Student: The target is a bacterial aromatic ring hydroxylase.

Target sequence: MTTGTITDERVREALRTVKDPELNLNIIDLGLVYDVEVEDGNVHIAMTLTSPGCPAGPLILNDIHKTLRPLEGVKDVDVEIVWEPYWTPEKIDPKVRAMLGF

Starting minibinder: PRKISESEAERVVETLKREFPDAEIKIWEYDDVIIVELLKGGKLVSVVIDKEEGWLLVLFDYKPKALFDLDERPFEEALREAIELVRELLSQ

In silico complex, binder last:
């Protein structure tokens, strides 16, 4: 349960429960989340997807809203999908990559 | 929280097919979530039906444009608003 003012760190922690269903890894560990900004309860996320046209994109976006909207202190959630820089497997968290043999 | 029933979800899907017959439509299902992707004239609109959360989420090129929550409005109103938004987005 989150208490007090929502922060970018608490948002990132919550986002660790959001997984890419094709890779079965959370979007933070995958390196898909490029930036999180929180201002007065307004959450702004800049992130990418593993490829354009990925059918998992809308699922991930829906799951982000499902995860963040109930958090105490969150007023609004805005997610921007960016394609530059594009995602590559090197963006996966190094410890996670090592555990998976990447 | 107000959920979306199976019959209501079917109505959303069928309404989208009927209202946008010239769009290429792809449908994905994952647990209690149905995603309807509509492609027309190079424009991509997605309608996410979250049965458990009870909302319709409309995306344009993977960017959220509106979330129509059944805790805030009746299903018939949410459906009408979603359809009109999809029409606007595909007509840009």
């Amino acid at each position: 349960m989150t208490t007090g003012t929502i922060t970018d760190e608490r948002v990132r922690e919550a986002l660790r429960t959001v997984k890419d269903p094709e890779l079965n890894l959370n979007i933070i560990d995958l390196g898909l989340v490029y930036d999180v900004e929180v201002e007065d309860g307004n959450v702004h996320i800049a992130m990418t997807l593993t490829s354009p046209g990925c059918p998992a994109g809308p699922l991930i976006l829906n799951d982000i809203h499902k995860t963040l909207r109930p958090l105490e202190g969150v007023k609004d959630v805005d997610v921007e999908i960016v394609w530059e820089p594009y995602w590559t497997p090197e963006k996966i968290d190094p410890k996670v990559r090592a555990m998976l043999g990447f | 929280p107000r959920k979306i029933s199976e019959s209501e979800a079917e109505r959303v899907v069928e309404t989208l097919k009927r209202e946008f017959p010239d769009a290429e439509i792809k449908i994905w299902e994952y647990d209690d979530v149905i995603i309807v992707e509509l492609l027309k004239g190079g424009k991509l609109v997605s309608v996410v039906i979250d049965k458990e959360e009870g909302w319709l989420l409309v995306l344009f090129d993977y960017k959220p444009k509106a979330l129509f929550d059944l805790d805030e409005r009746p299903f018939e109103e949410a459906l009408r608003e979603a359809i009109e938004l999809v029409r606007e987005l595909l007509s840009q």

Tutor: Every structure and outcome here is a computed prediction, and none has been checked by experiment.

Student: What does the first step, R73M in the binder, do?

Tutor: Predicted binding is unchanged. Neither arginine nor methionine keeps a steady contact with the target from this loop position. The starting design remains the parent, meaning the best design so far, on which each step is built.

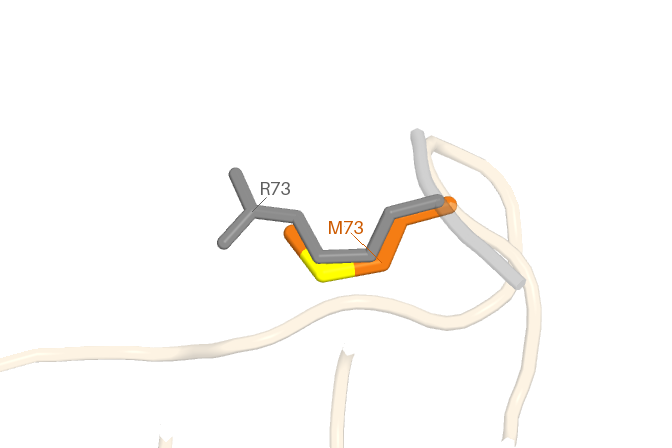
R73M, with the old side chain gray and the new one orange; target residues, otherwise blue, are too distant to be drawn. Throughout, dashed lines are the polar contacts of just the one model drawn; the text goes by what most predictions agree on, which may be fewer bonds.

Student: What about L57Y, on strand 4?

Tutor: It is predicted to be harmless, but no better, so the parent stays. Leucine rests against target N62. The larger tyrosine also reaches target L61 and H65 and hydrogen-bonds to that histidine, while binder P64 loses touch with it. Extra contacts need not improve a design.

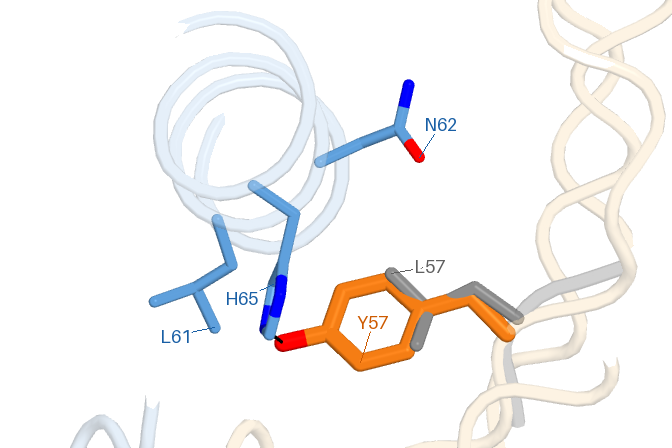
L57Y beside target L61, N62 and H65.

Student: And W55L/E72Q together?

Tutor: That is a large predicted loss, and the binder can no longer be placed with confidence. In the parent, W55 on strand 4 hydrogen-bonds to target N62 and lies against H65, K66 and R69 of the same helix, whereas binder loop residue E72 only grazes R69. Leucine lacks tryptophan's broad ring and hydrogen-bond donor, making W55L the likelier cause, though it is not isolated.

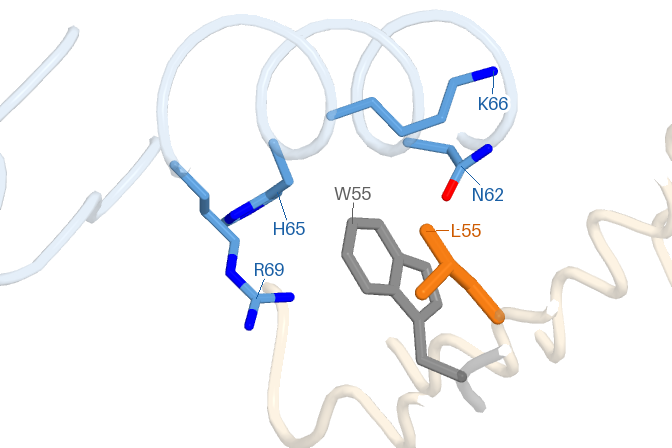
W55L with target N62, H65, K66 and R69.

Student: How does I35V/W55L fare?

Tutor: Predicted affinity falls sharply, again with no reliable pose. In the parent, I35 on strand 2 touches target P58 and L59, so shortening it could contribute. Still, both pairs share W55L, which suggests that the tryptophan is an anchor. Neither pair is kept.

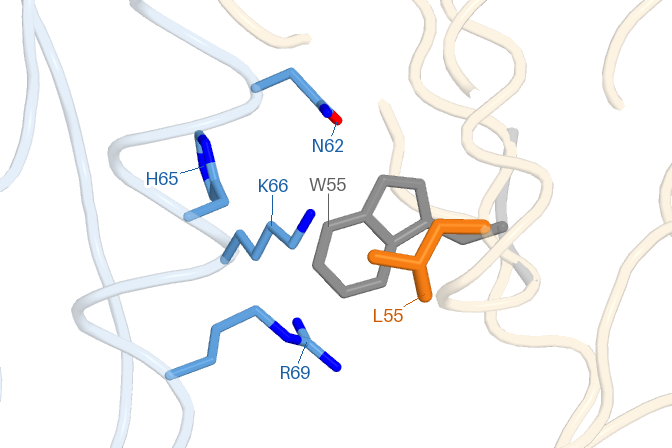
W55L, with the variant laid onto the parent's pose, near target N62, H65, K66 and R69.

Student: What happens with L59I, on the binder's strand 4?

Tutor: Predicted binding is greatly improved, and this becomes the parent. Isoleucine meets target P58 and L61, just as leucine does. Nearby, binder P64 gains target L61, and binder Y62 loses target G57 and P58. These shifts don't explain so large a gain. Isoleucine branches next to the backbone and generally favors strands, so it may steady the sheet or fit this nonpolar patch better.

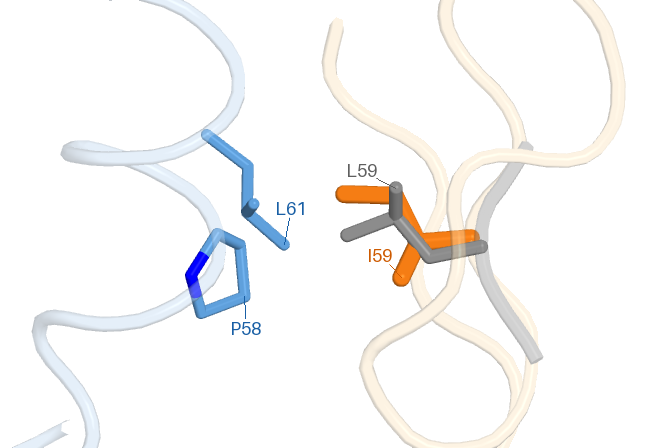
L59I against target P58 and L61.

Student: What does I35V/E53Y do on that background?

Tutor: The pair is predicted to be harmful and is dropped. Valine still touches target P58 and L59, and loop position 53 still touches target K66. The shorter valine may fill its space less well, or tyrosine may forfeit glutamate's attraction to the positive lysine. This step cannot separate the two.

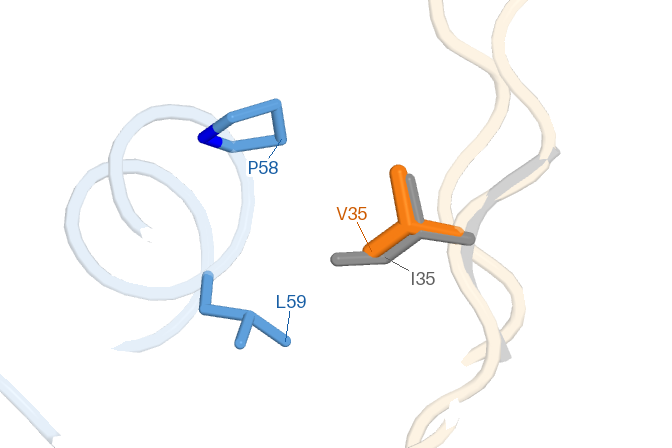
I35V facing target P58 and L59.

Student: And Y30F/P64V?

Tutor: Predicted affinity rises, so both join L59I in the parent. On strand 1, phenylalanine keeps the contact with target L59 and trades target P21 for P55. On strand 5, valine keeps target H65 but gives up L61. Binder L67 also loses target H65, and binder D69 loses its salt bridge to target R69. Removing a hydroxyl may suit the nonpolar patch, and valine usually suits a strand better than proline, but neither substitution can be credited alone.

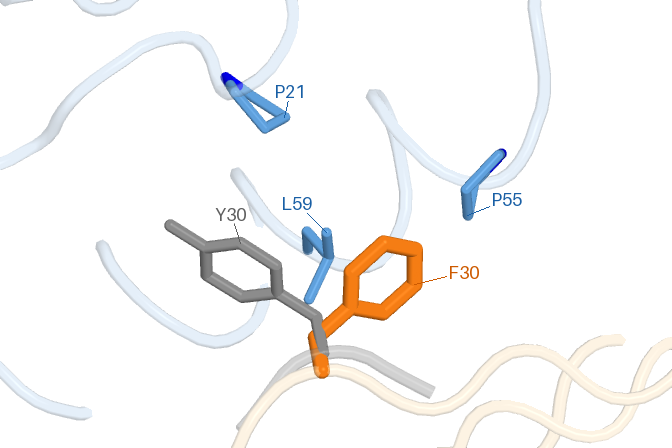
Y30F among target P21, P55 and L59.

Student: Does E37Q, on strand 2, make a difference?

Tutor: It is neutral for predicted binding and is not adopted. Glutamine sits against target C54 as glutamate does, so that contact apparently needs no negative charge.

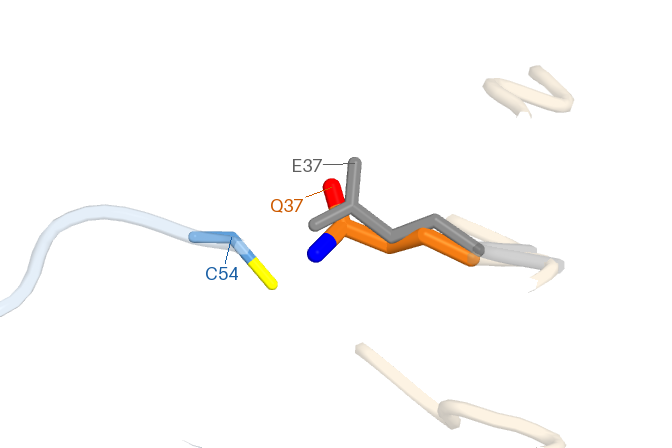
E37Q next to target C54.

Student: What about L67W, on strand 5?

Tutor: Predicted binding is reduced, so leucine stays. Both side chains touch target R69, but with tryptophan here, binder W55 loses its own contact with that arginine. The bulky new ring may compete with W55 for it.

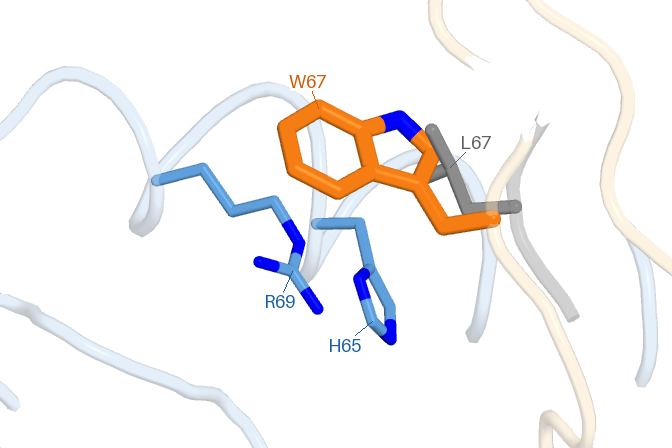
L67W with target H65 and R69.

Student: How does V64H turn out?

Tutor: It brings a predicted loss, and valine is retained. Histidine still meets target H65. Binder L57 and L67 now touch that residue too, and the salt bridge from binder D69 to target R69 returns, while binder V33 loses target L59. The contacts give no clear explanation, though a polar ring may suit this strand position less well than compact valine.

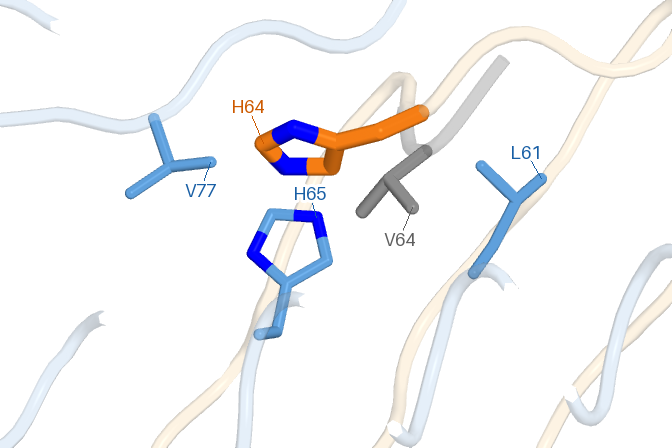
V64H near target L61, H65 and V77.

Student: And the loop substitution K51M?

Tutor: Predicted affinity holds level, and the parent stands. Neither side chain engages the target steadily, which probably explains why removing the charge matters little.

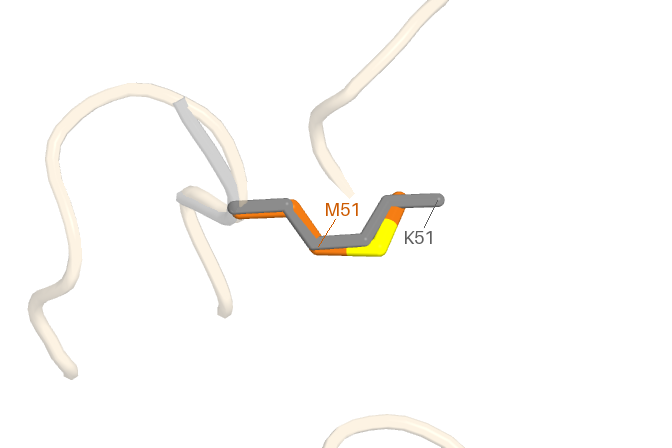
K51M, with no target residue near enough to draw.

Student: What comes of W28F/L67W?

Tutor: Predicted affinity falls, and both are discarded. On strand 1, phenylalanine preserves tryptophan's contact with target P55. Binder W67 touches target R69, and binder W55 again loses it. L67W alone is a predicted loss, so this says little about W28F.

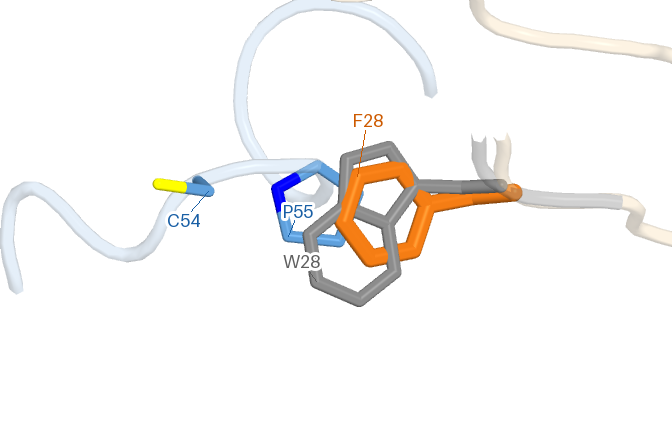
W28F beside target C54 and P55.

Student: What does V48Q do, on strand 3?

Tutor: It is predicted to be very harmful, leaving the binder's placement uncertain, and is not kept. The parent's valine sits against target N62, which also hydrogen-bonds to binder D50 and W55. A longer, polar glutamine might crowd that cluster or compete for its hydrogen bonds, but there is no dependable structure to show how.

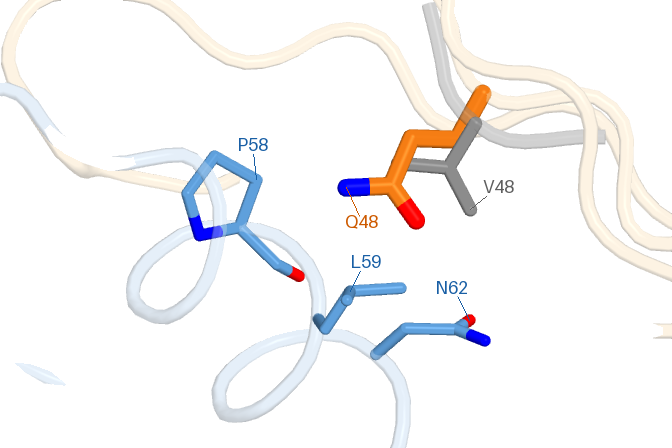
V48Q with target P58, L59 and N62.

Student: How about K63R, on strand 5?

Tutor: There is neither a predicted gain nor a loss, so lysine remains. Both residues form a salt bridge with target D78, and either positive side chain seems to serve.

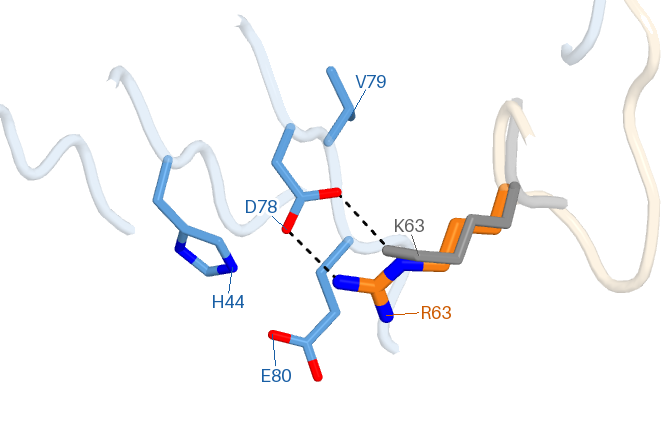
K63R near target H44, D78, V79 and E80.

Student: And E37D?

Tutor: It is predicted to be harmless, and the parent stays. The shorter aspartate loses glutamate's steady contact with target C54. Together with E37Q, this suggests that the contact contributes little.

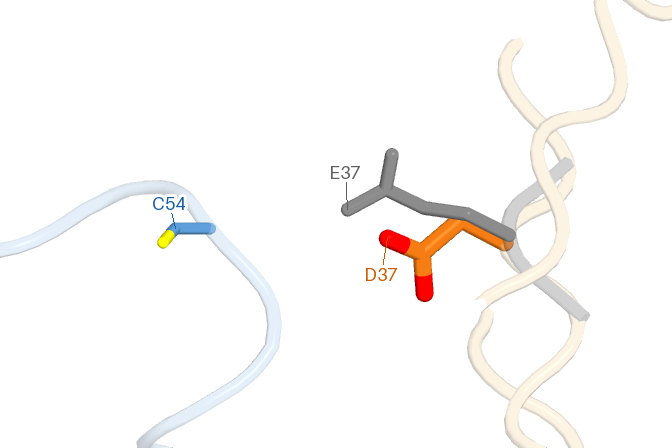
E37D shown with target C54.

Student: What is the effect of F60L/L67W?

Tutor: Predicted binding is reduced, and the pair is set aside. Position 60, on strand 4, has no lasting target contact with either side chain. Binder W67 meets target R69 and binder Y62 gains target G57, but binder W55 once more parts from R69. That separation accompanies every L67W variant, which supports the idea of competition.

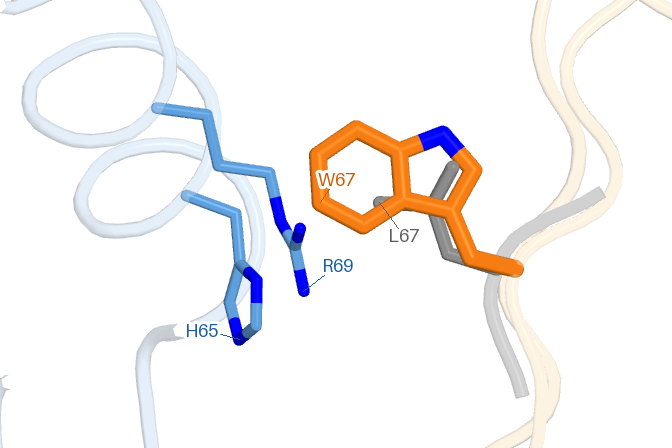
L67W alongside target H65 and R69.

Student: Which design is best overall?

Tutor: The one carrying Y30F/L59I/P64V. Its predicted binding is greatly improved over the start, and its interface is modelled with confidence.

Final sequence: PRKISESEAERVVETLKREFPDAEIKIWEFDDVIIVELLKGGKLVSVVIDKEEGWLLVIFDYKVKALFDLDERPFEEALREAIELVRELLSQ

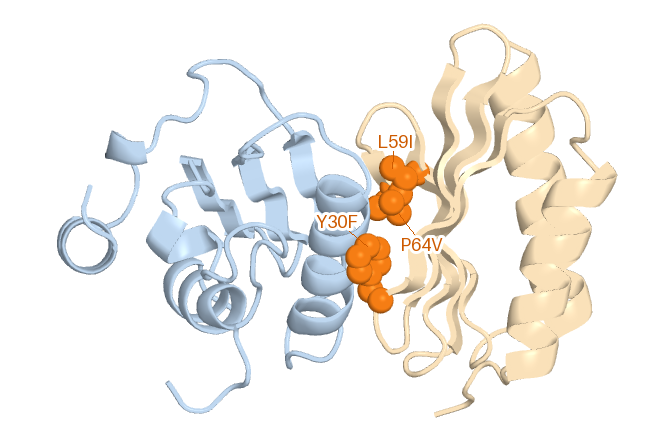
The whole final complex, with the target pale blue, the binder pale orange and the side chains of Y30F/L59I/P64V as orange spheres.

Student: So what does this target want from a binder?

Tutor: The predictions favor a largely nonpolar sheet laid against the target's helical surface. Binder W28, F30, V33, I35 and I59 cover target P55, P58, L59 and L61. Isoleucine at binder position 59 gives the clearest single predicted gain, and F30 with V64 is favored as a pair.

Around target N62, they favor a small nonpolar V48 and, judging from paired substitutions, the large hydrogen-bonding ring of W55, with binder D50 adding a second hydrogen bond. Binder Y62, never varied, touches target L49, I81 and W83 and hydrogen-bonds to the backbone of P52. Lysine or arginine at binder position 63 pairs with target D78, and binder positions 37, 51, 57 and 73 tolerate the substitutions tried without benefit.

In the binder, the predictions argue against glutamine at 48, histidine at 64, the I35V/E53Y pair and probably leucine at 55. They also favor leucine over bulky tryptophan at 67, apparently because it leaves W55 room to reach target R69.